# Fitting a nanobody to a helical surface of tetratricopeptide repeat protein 38

This site on tetratricopeptide repeat protein 38 mixes charged, amide and hydrophobic side chains, mostly on helices. The chemical problem is to cover nonpolar surface without leaving the neighbouring polar groups stripped of water and unpaired.

Target: MAQTVGIAMCQAMIEYDQGNYDQAMELLYPLRYRIVDIGGSDAQRDLFNQLLIHTALKSDNKRHQKLGRCLLVERDSLRLDSPMTQRLQQTAMALHL

Starting nanobody: QVQLVESGGGSVQAGGSLRLSCAASGRTSSIAQVAWFRQAPGKERENVAVILAGSGRAYYAESVKGRFTISRDNAKNTVYLQMNSLKPEDTAVYYCAALPIDPGLASDRGIYDYWGQGTQVTVSS

Predicted structure:
């Protein structure tokens, strides 16, 4: 059962939809280096990173919020002129993060 | 270690302009992002502008869009906040803060590891 990334992502989305962002983040965070290991497409890695950032910014946990901010900086460096990145930055600004 | 020093605060009439500076010293190559925050008496601190150290991209709070411009001078290790069309609501202590490239995640200090001492901006009607 070691590499069931899809199941863990579905579970995290369920927690997210229920407003349990701290738990959703705890499910997503360990998968970060597994996504790199299994070598998903650029689109799949980006989708995961988008979910991770949204979840991190909505969590009440300060460590999650800091990680979300760091992930946004990383994404800005890798994806030029991304409207998605701009929206996530505005979300972080609105939360005063 | 990074040290941040703000300057350029002062008093101005509504409609006026001020330029704040945030001079960075120390290991400035480790800074990923610089932000300006402000805090008015009795209010929570708010993020007004951000500039990314690598790309130079800037982002703004809706309350200051079109009036404030964040910029940098890498040769001087200084970030600026140009504040135009100032309103009494802009009265606050303004702080610059820096997020390092590889921040520690164990701290309860919030998101930014380095903060300046703040500079007062007062806008009279």
């Amino acid at each position: 059962m070691a590499q069931t990334v899809g199941i863990a992502m579905c579970q995290a989305m369920i927690e997210y939809d229920q407003g349990n962002y701290d738990q959703a983040m705890e499910l997503l965070y360990p998968l970060r280096y597994r996504i790199v290991d299994i070598g998903g497409s650029d689109a799949q890695r980006d989708l995961f990173n988008q979910l991770l950032i949204h979840t991190a910014l909505k969590s009440d946990n300060k460590r999650h919020q800091k990680l979300g901010r760091c992930l946004l900086v990383e994404r800005d460096s890798l994806r030029l002129d991304s409207p998605m990145t701009q929206r996530l930055q505005q979300t972080a600004m609105a939360l005063h993060l | 270690q990074v040290q941040l020093v703000e300057s350029g605060g002062g008093s101005v009439q509504a409609g006026g302009s001020l330029r704040l500076s945030c001079a960075a010293s120390g290991r400035t190559s480790s800074i990923a992002q610089v932000a300006w925050f402000r805090q008015a008496p009795g209010k929570e601190r708010e993020n007004v502008a951000v500039i990314l150290a690598g790309s130079g991209r800037a982002y703004y709070a809706e309350s200051v869009k079109g009036r404030f411009t964040i910029s940098r001078d890498n040769a001087k290790n200084t970030v600026y906040l140009q504040m135009n069309s100032l309103k009494p609501e802009d009265t606050a202590v303004y702080y610059c803060a820096a997020l390092p490239i590889d921040p520690g995640l164990a701290s309860d200090r919030g998101i930014y590891d380095y903060w300046g001492q703040g500079t007062q901006v007062t806008v009279s009607s």

All structures and binding effects described here come from computer prediction, not experiment. Numbering is sequential along each chain, not by an antibody scheme. Residues cited from 62 to 97 are the target's; all others are the binder's. Each step edits the parent sequence, the best design so far.

## Step 1: L52W+S107P

In CDR2, L52 rests against target D76; S107 in CDR3 has no lasting contact. The variant ranks far better and becomes the parent sequence. W52 spreads across R69, L72, V73, Q89, A92 and M93, while P107 makes no stable contact. The broad ring probably covers surface that leucine cannot, though proline may contribute.

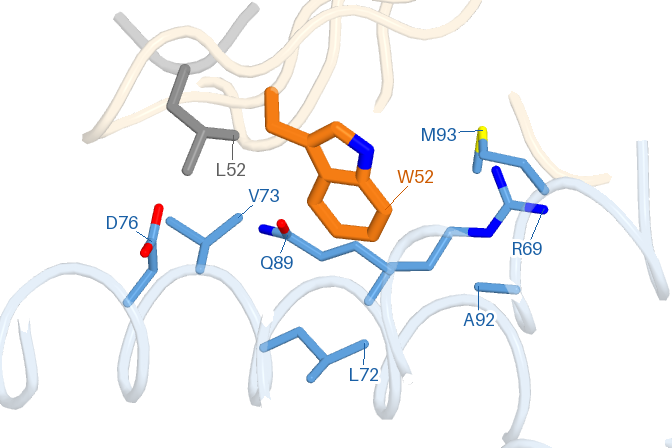
L52W with target R69, L72, V73, Q89 and M93; close-ups show old side chains gray, new ones orange and target residues blue. Each close-up shows one of several predicted models, with close polar atoms joined by dashes; the text goes by what most predictions agree on, which may be fewer bonds.

## Step 2: R57K+L99N+P107R+I111F

R57 touches target Q86, L99 lies against K66 and R69, I111 meets R69, and P107 has no regular partner. The variant ranks far worse, with no reliable pose. Disturbed CDR3 packing is a possible cause.

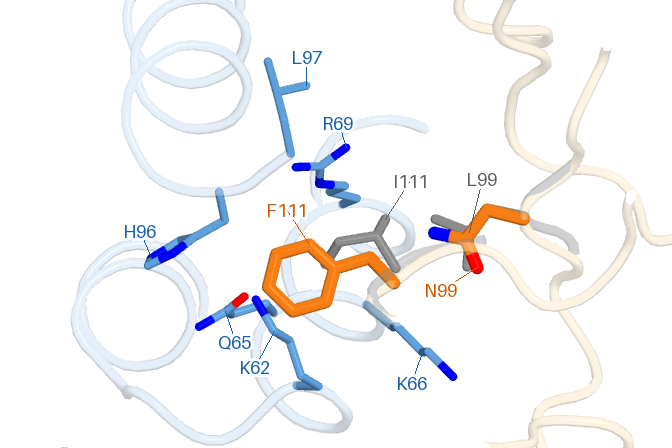
I111F and L99N, laid onto the parent pose, with target K66 and R69.

## Step 3: W52L+D108S

W52 covers the target patch around V73, while D108 grazes K62 and K66. A weaker binder is expected. The pose shifts, L52 reaches only D76, and S108 stays peripheral. This supports a ring at 52, although the edits are not separated.

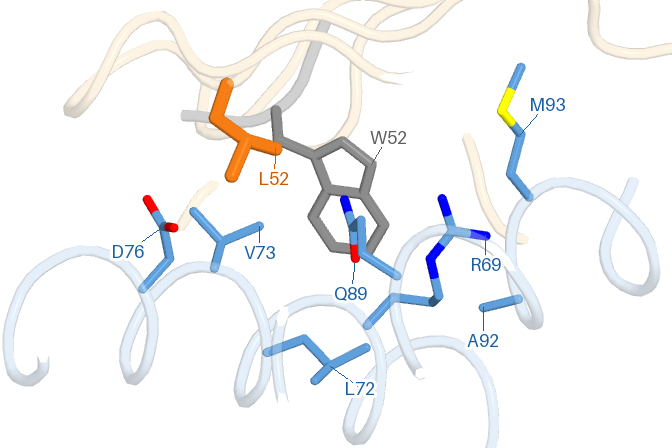
W52L with target L72, V73, D76 and M93.

## Step 4: S55V+Y59R

In CDR2, S55 hydrogen-bonds to target D76 and Y59 leans on M93. The ranking is far worse, and no dependable pose emerges. Valine cannot supply that hydrogen bond, and arginine puts charge near methionine; either could be responsible.

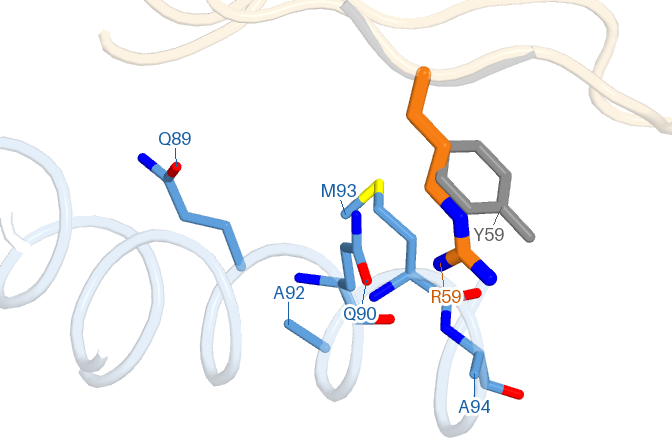
Y59R, laid onto the parent pose, with target Q89, Q90 and M93.

## Step 5: Q33L+W52F+D113E

Q33 in CDR1 hydrogen-bonds to target R69, W52 spans its patch, and D113 forms a salt bridge with K66. The modelled interface deteriorates sharply. In a shifted pose, L33 only packs against R69, F52 meets V73, D76 and Q89, and E113 keeps the bridge. Lost hydrogen bonding and reduced coverage may both matter.

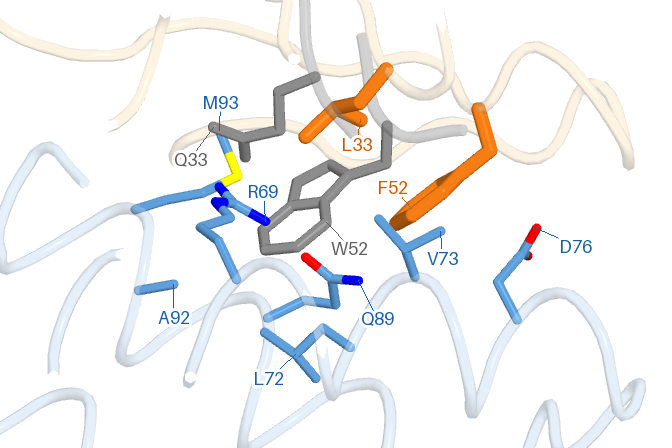
W52F and Q33L with target R69, V73, D76 and Q89.

## Step 6: A32N+D108S

A32 brushes target C70 and V73, and D108 skims K62 and K66. This variant is expected to be a much weaker binder. N32 presses on V73, S108 hydrogen-bonds to K66, and binder I101 loses V73. The contacts hardly explain so large a decline.

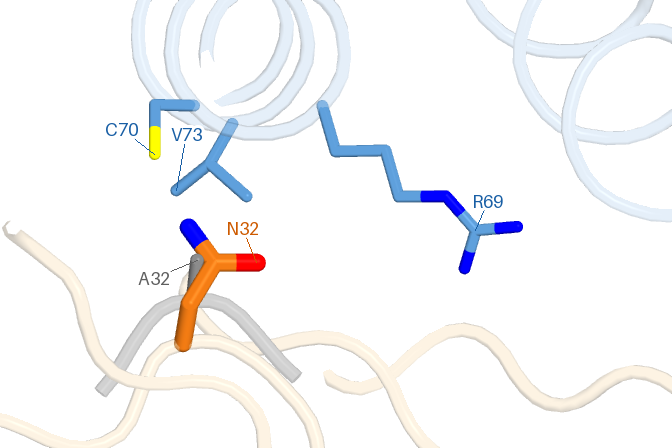
A32N with target R69, C70 and V73.

## Step 7: A32S+Y59P+I111F

A32 lies near target C70 and V73, Y59 contacts M93, and I111 contacts R69. The result ranks far worse and lacks a trustworthy pose. Proline may distort the strand at 59, but I111F, shared with step 2, is also suspect.

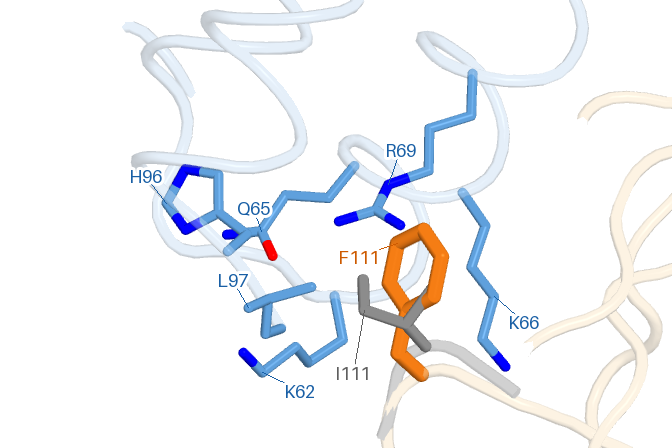
I111F, laid onto the parent pose, with target Q65, K66, R69 and L97.

## Step 8: W52F+G54R+R57S+Y59F

Within CDR2, W52 covers the target's V73 patch, G54 has no stable partner, R57 touches Q86, and Y59 touches M93. The modelled interface improves, and this becomes the parent sequence.

The pose shifts: F52 contacts L72, V73, D76 and Q89, R54 grazes S77, S57 hydrogen-bonds to D76, and F59 rests on Q89. The binder's Y60 backbone also bonds to Q90. A second hydroxyl for D76 plausibly helps, though no edit is isolated. W52F also appears in step 5, so its effect must be read with its companions.

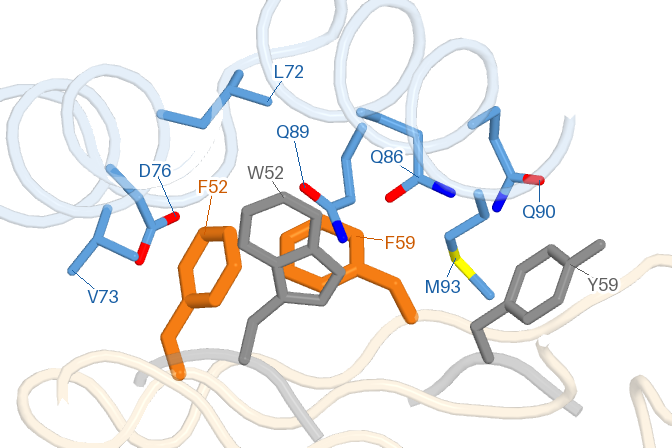
W52F and Y59F with target L72, V73, D76 and Q89.

## Step 9: F59S+L99Q

F59 lies on target Q89, and L99 on K66, R69 and C70. The variant ranks far worse. S59 hydrogen-bonds to Q86 and Q99 to R69, but binder S57 loses its bond to D76. Exposed hydrogen bonds compete with water and may not repay lost nonpolar packing.

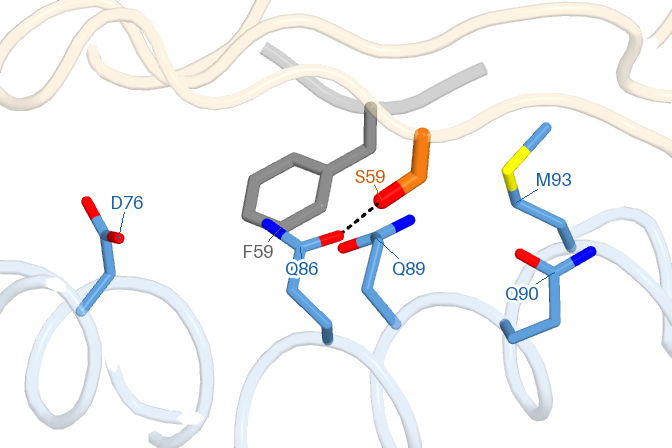
F59S with target D76, Q86 and Q89.

## Step 10: F52M+F59I

F52 contacts target L72, V73, D76 and Q89; F59 shares Q89. The prediction is for a much weaker binder. M52 loses L72 and V73, although I59 reaches Q89, Q90 and M93. Hydrophobicity alone seems insufficient, and flat rings may fit better.

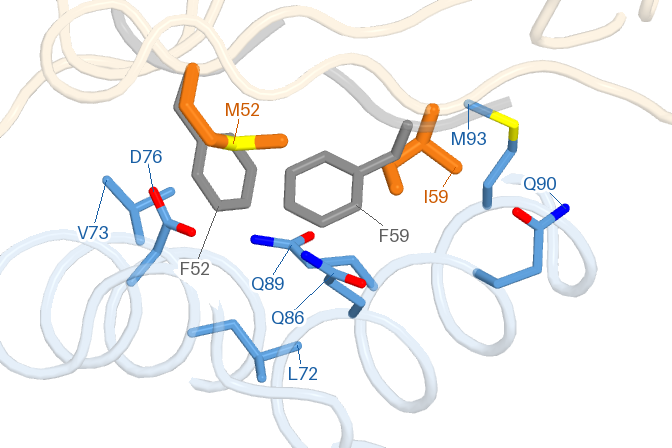
F59I and F52M with target L72, V73, Q89 and M93.

## Step 11: Q33R+F52L+S55T+G110Y

Q33 skims target R69 and V73, F52 covers the V73 patch, S55 bonds to D76, and G110 grazes K62 and K66. The design ranks far worse, without a credible pose. Repulsion from R69, the missing ring or crowding could each contribute.

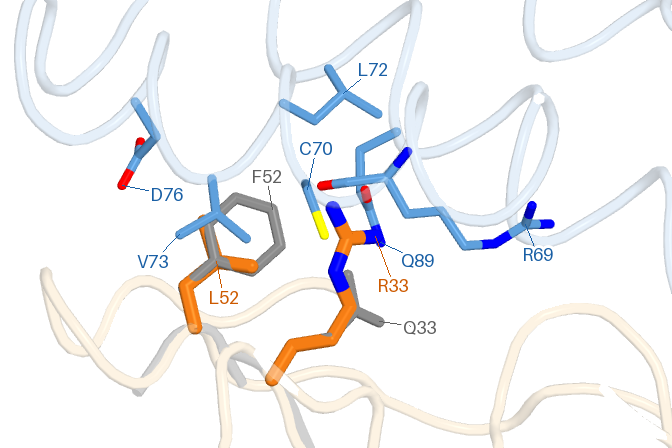
F52L and Q33R, laid onto the parent pose, with target R69, V73 and D76.

## Step 12: F52Y+I111K

F52 sits on the target's V73 patch, and I111 nestles against Q65, K66, R69 and L97. The modelled interface deteriorates. The pose moves, Y52 loses L72, and K111 only brushes K66. Lysine probably suits these positive surroundings poorly, though tyrosine's hydroxyl may also cost something.

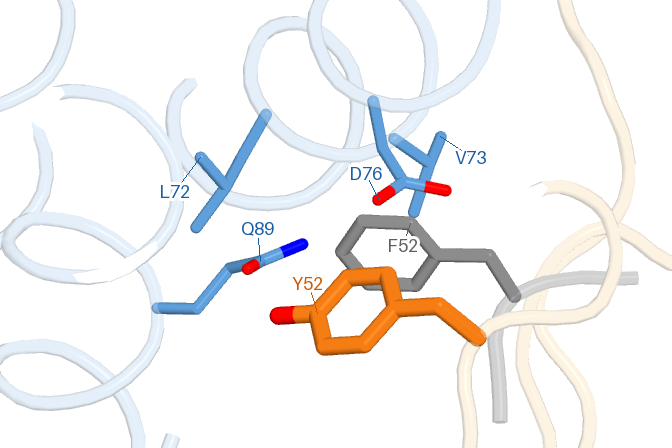
F52Y with target L72, V73, D76 and Q89.

## Step 13: S57D+I111L

S57 hydrogen-bonds to target D76, while I111 contacts Q65, K66, R69 and L97. The ranking becomes far worse. In the shifted pose, D57 sits near the like-charged D76, and L111 only skims K66 and R69. Repulsion and altered branching are both plausible causes.

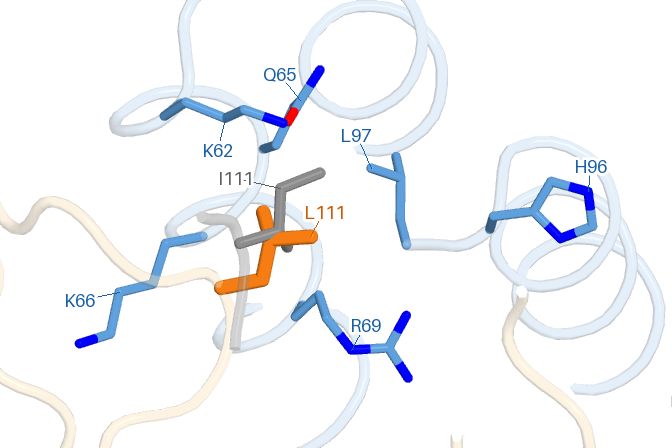
I111L with target Q65, K66, R69 and L97.

## Step 14: L99I+P100S+I101P

In CDR3, L99 contacts target K66, R69 and C70, while P100 and I101 graze C70. The variant is expected to be a stronger binder and becomes the parent sequence. I99 keeps K66 and R69, the S100 backbone hydrogen-bonds to K66, and P101 still grazes C70. Binder I111 gains K62. Moving the proline may reshape the loop favorably, but the edits share the credit.

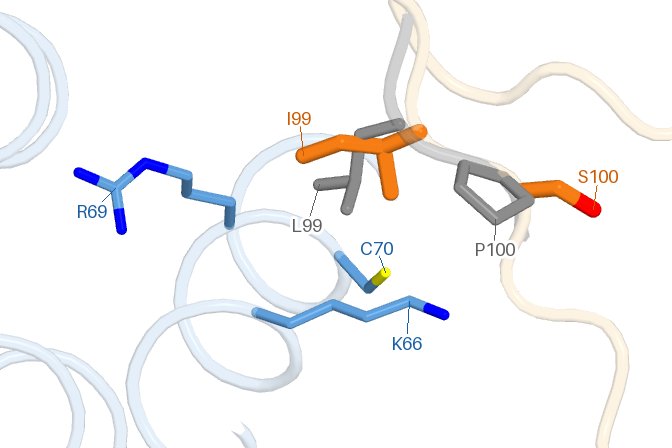
L99I and P100S with target K66, R69 and C70.

## Step 15: V50I+S100G+G110V+I111R

V50 touches target M93, the S100 backbone bonds to K66, G110 skims K62 and K66, and I111 contacts K62, Q65, R69 and L97. This combination ranks far worse and yields no convincing pose. Arginine among positive residues is one suspect, altered loop flexibility another.

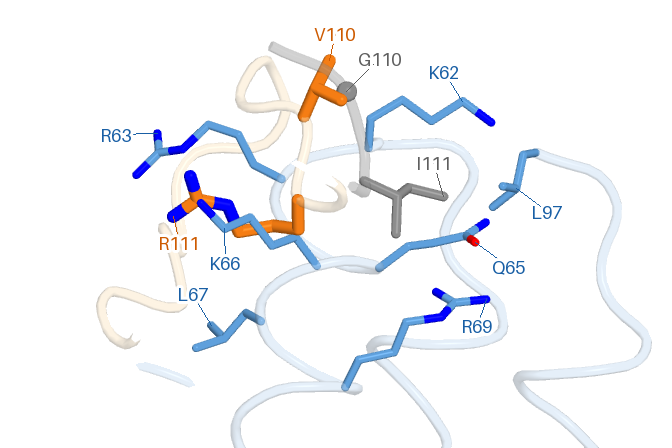
I111R and G110V, laid onto the parent pose, with target K62, K66 and R69.

## Step 16: A32R+S55H+I111D

A32 rests on target V73, S55 bonds to D76, and I111 lies among K62, Q65, R69 and L97. A much weaker binder is expected, and its pose is uncertain. Aspartate complements the nearby charge but sacrifices nonpolar surface, while the larger residues at 32 and 55 may crowd the site.

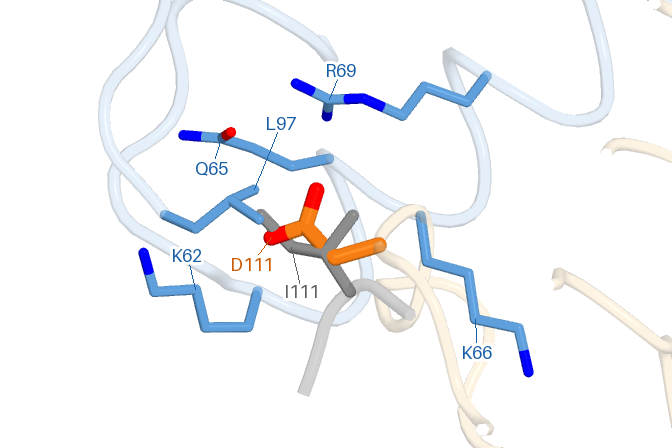
I111D, laid onto the parent pose, with target K62, K66, R69 and L97.

## The resulting design

The best design comes from step 14 and carries L52F+G54R+R57S+Y59F+L99I+P100S+I101P+S107P. It ranks far better than the start, with a confidently predicted interface.

Final nanobody: QVQLVESGGGSVQAGGSLRLSCAASGRTSSIAQVAWFRQAPGKERENVAVIFARSGSAFYAESVKGRFTISRDNAKNTVYLQMNSLKPEDTAVYYCAAISPDPGLAPDRGIYDYWGQGTQVTVSS

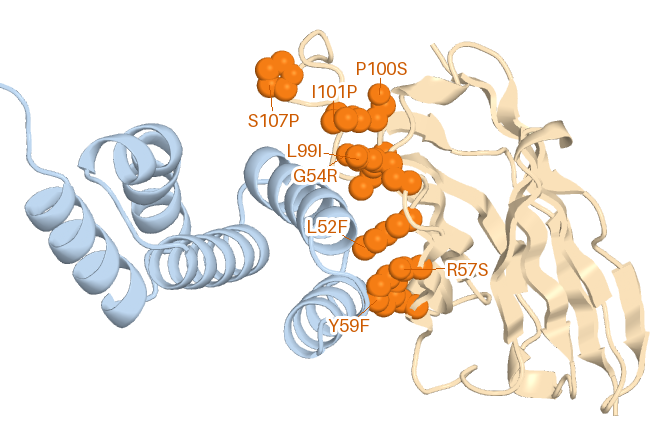
The final complex, target pale blue and binder pale orange, with side chains that differ from the start as orange spheres.

## What this target wants

In CDR2, the predictions favor an aromatic ring at binder position 52 over target L72 and V73, another at 59 beside Q89, and serines at 55 and 57 for D76. In CDR3, they favor branched nonpolar residues at 99 and 111 against the lysine and arginine stems, a backbone hydrogen bond from 100 to K66, and D113 paired with K66. Binder A32 meets V73, while N47, V50, F37 and W115 cover target M93 and L97.

The predictions argue against negative charge beside D76, losing the rings, enlarging A32, and replacing I111, even with leucine. Because every step combines edits, these preferences remain inferences about individual positions.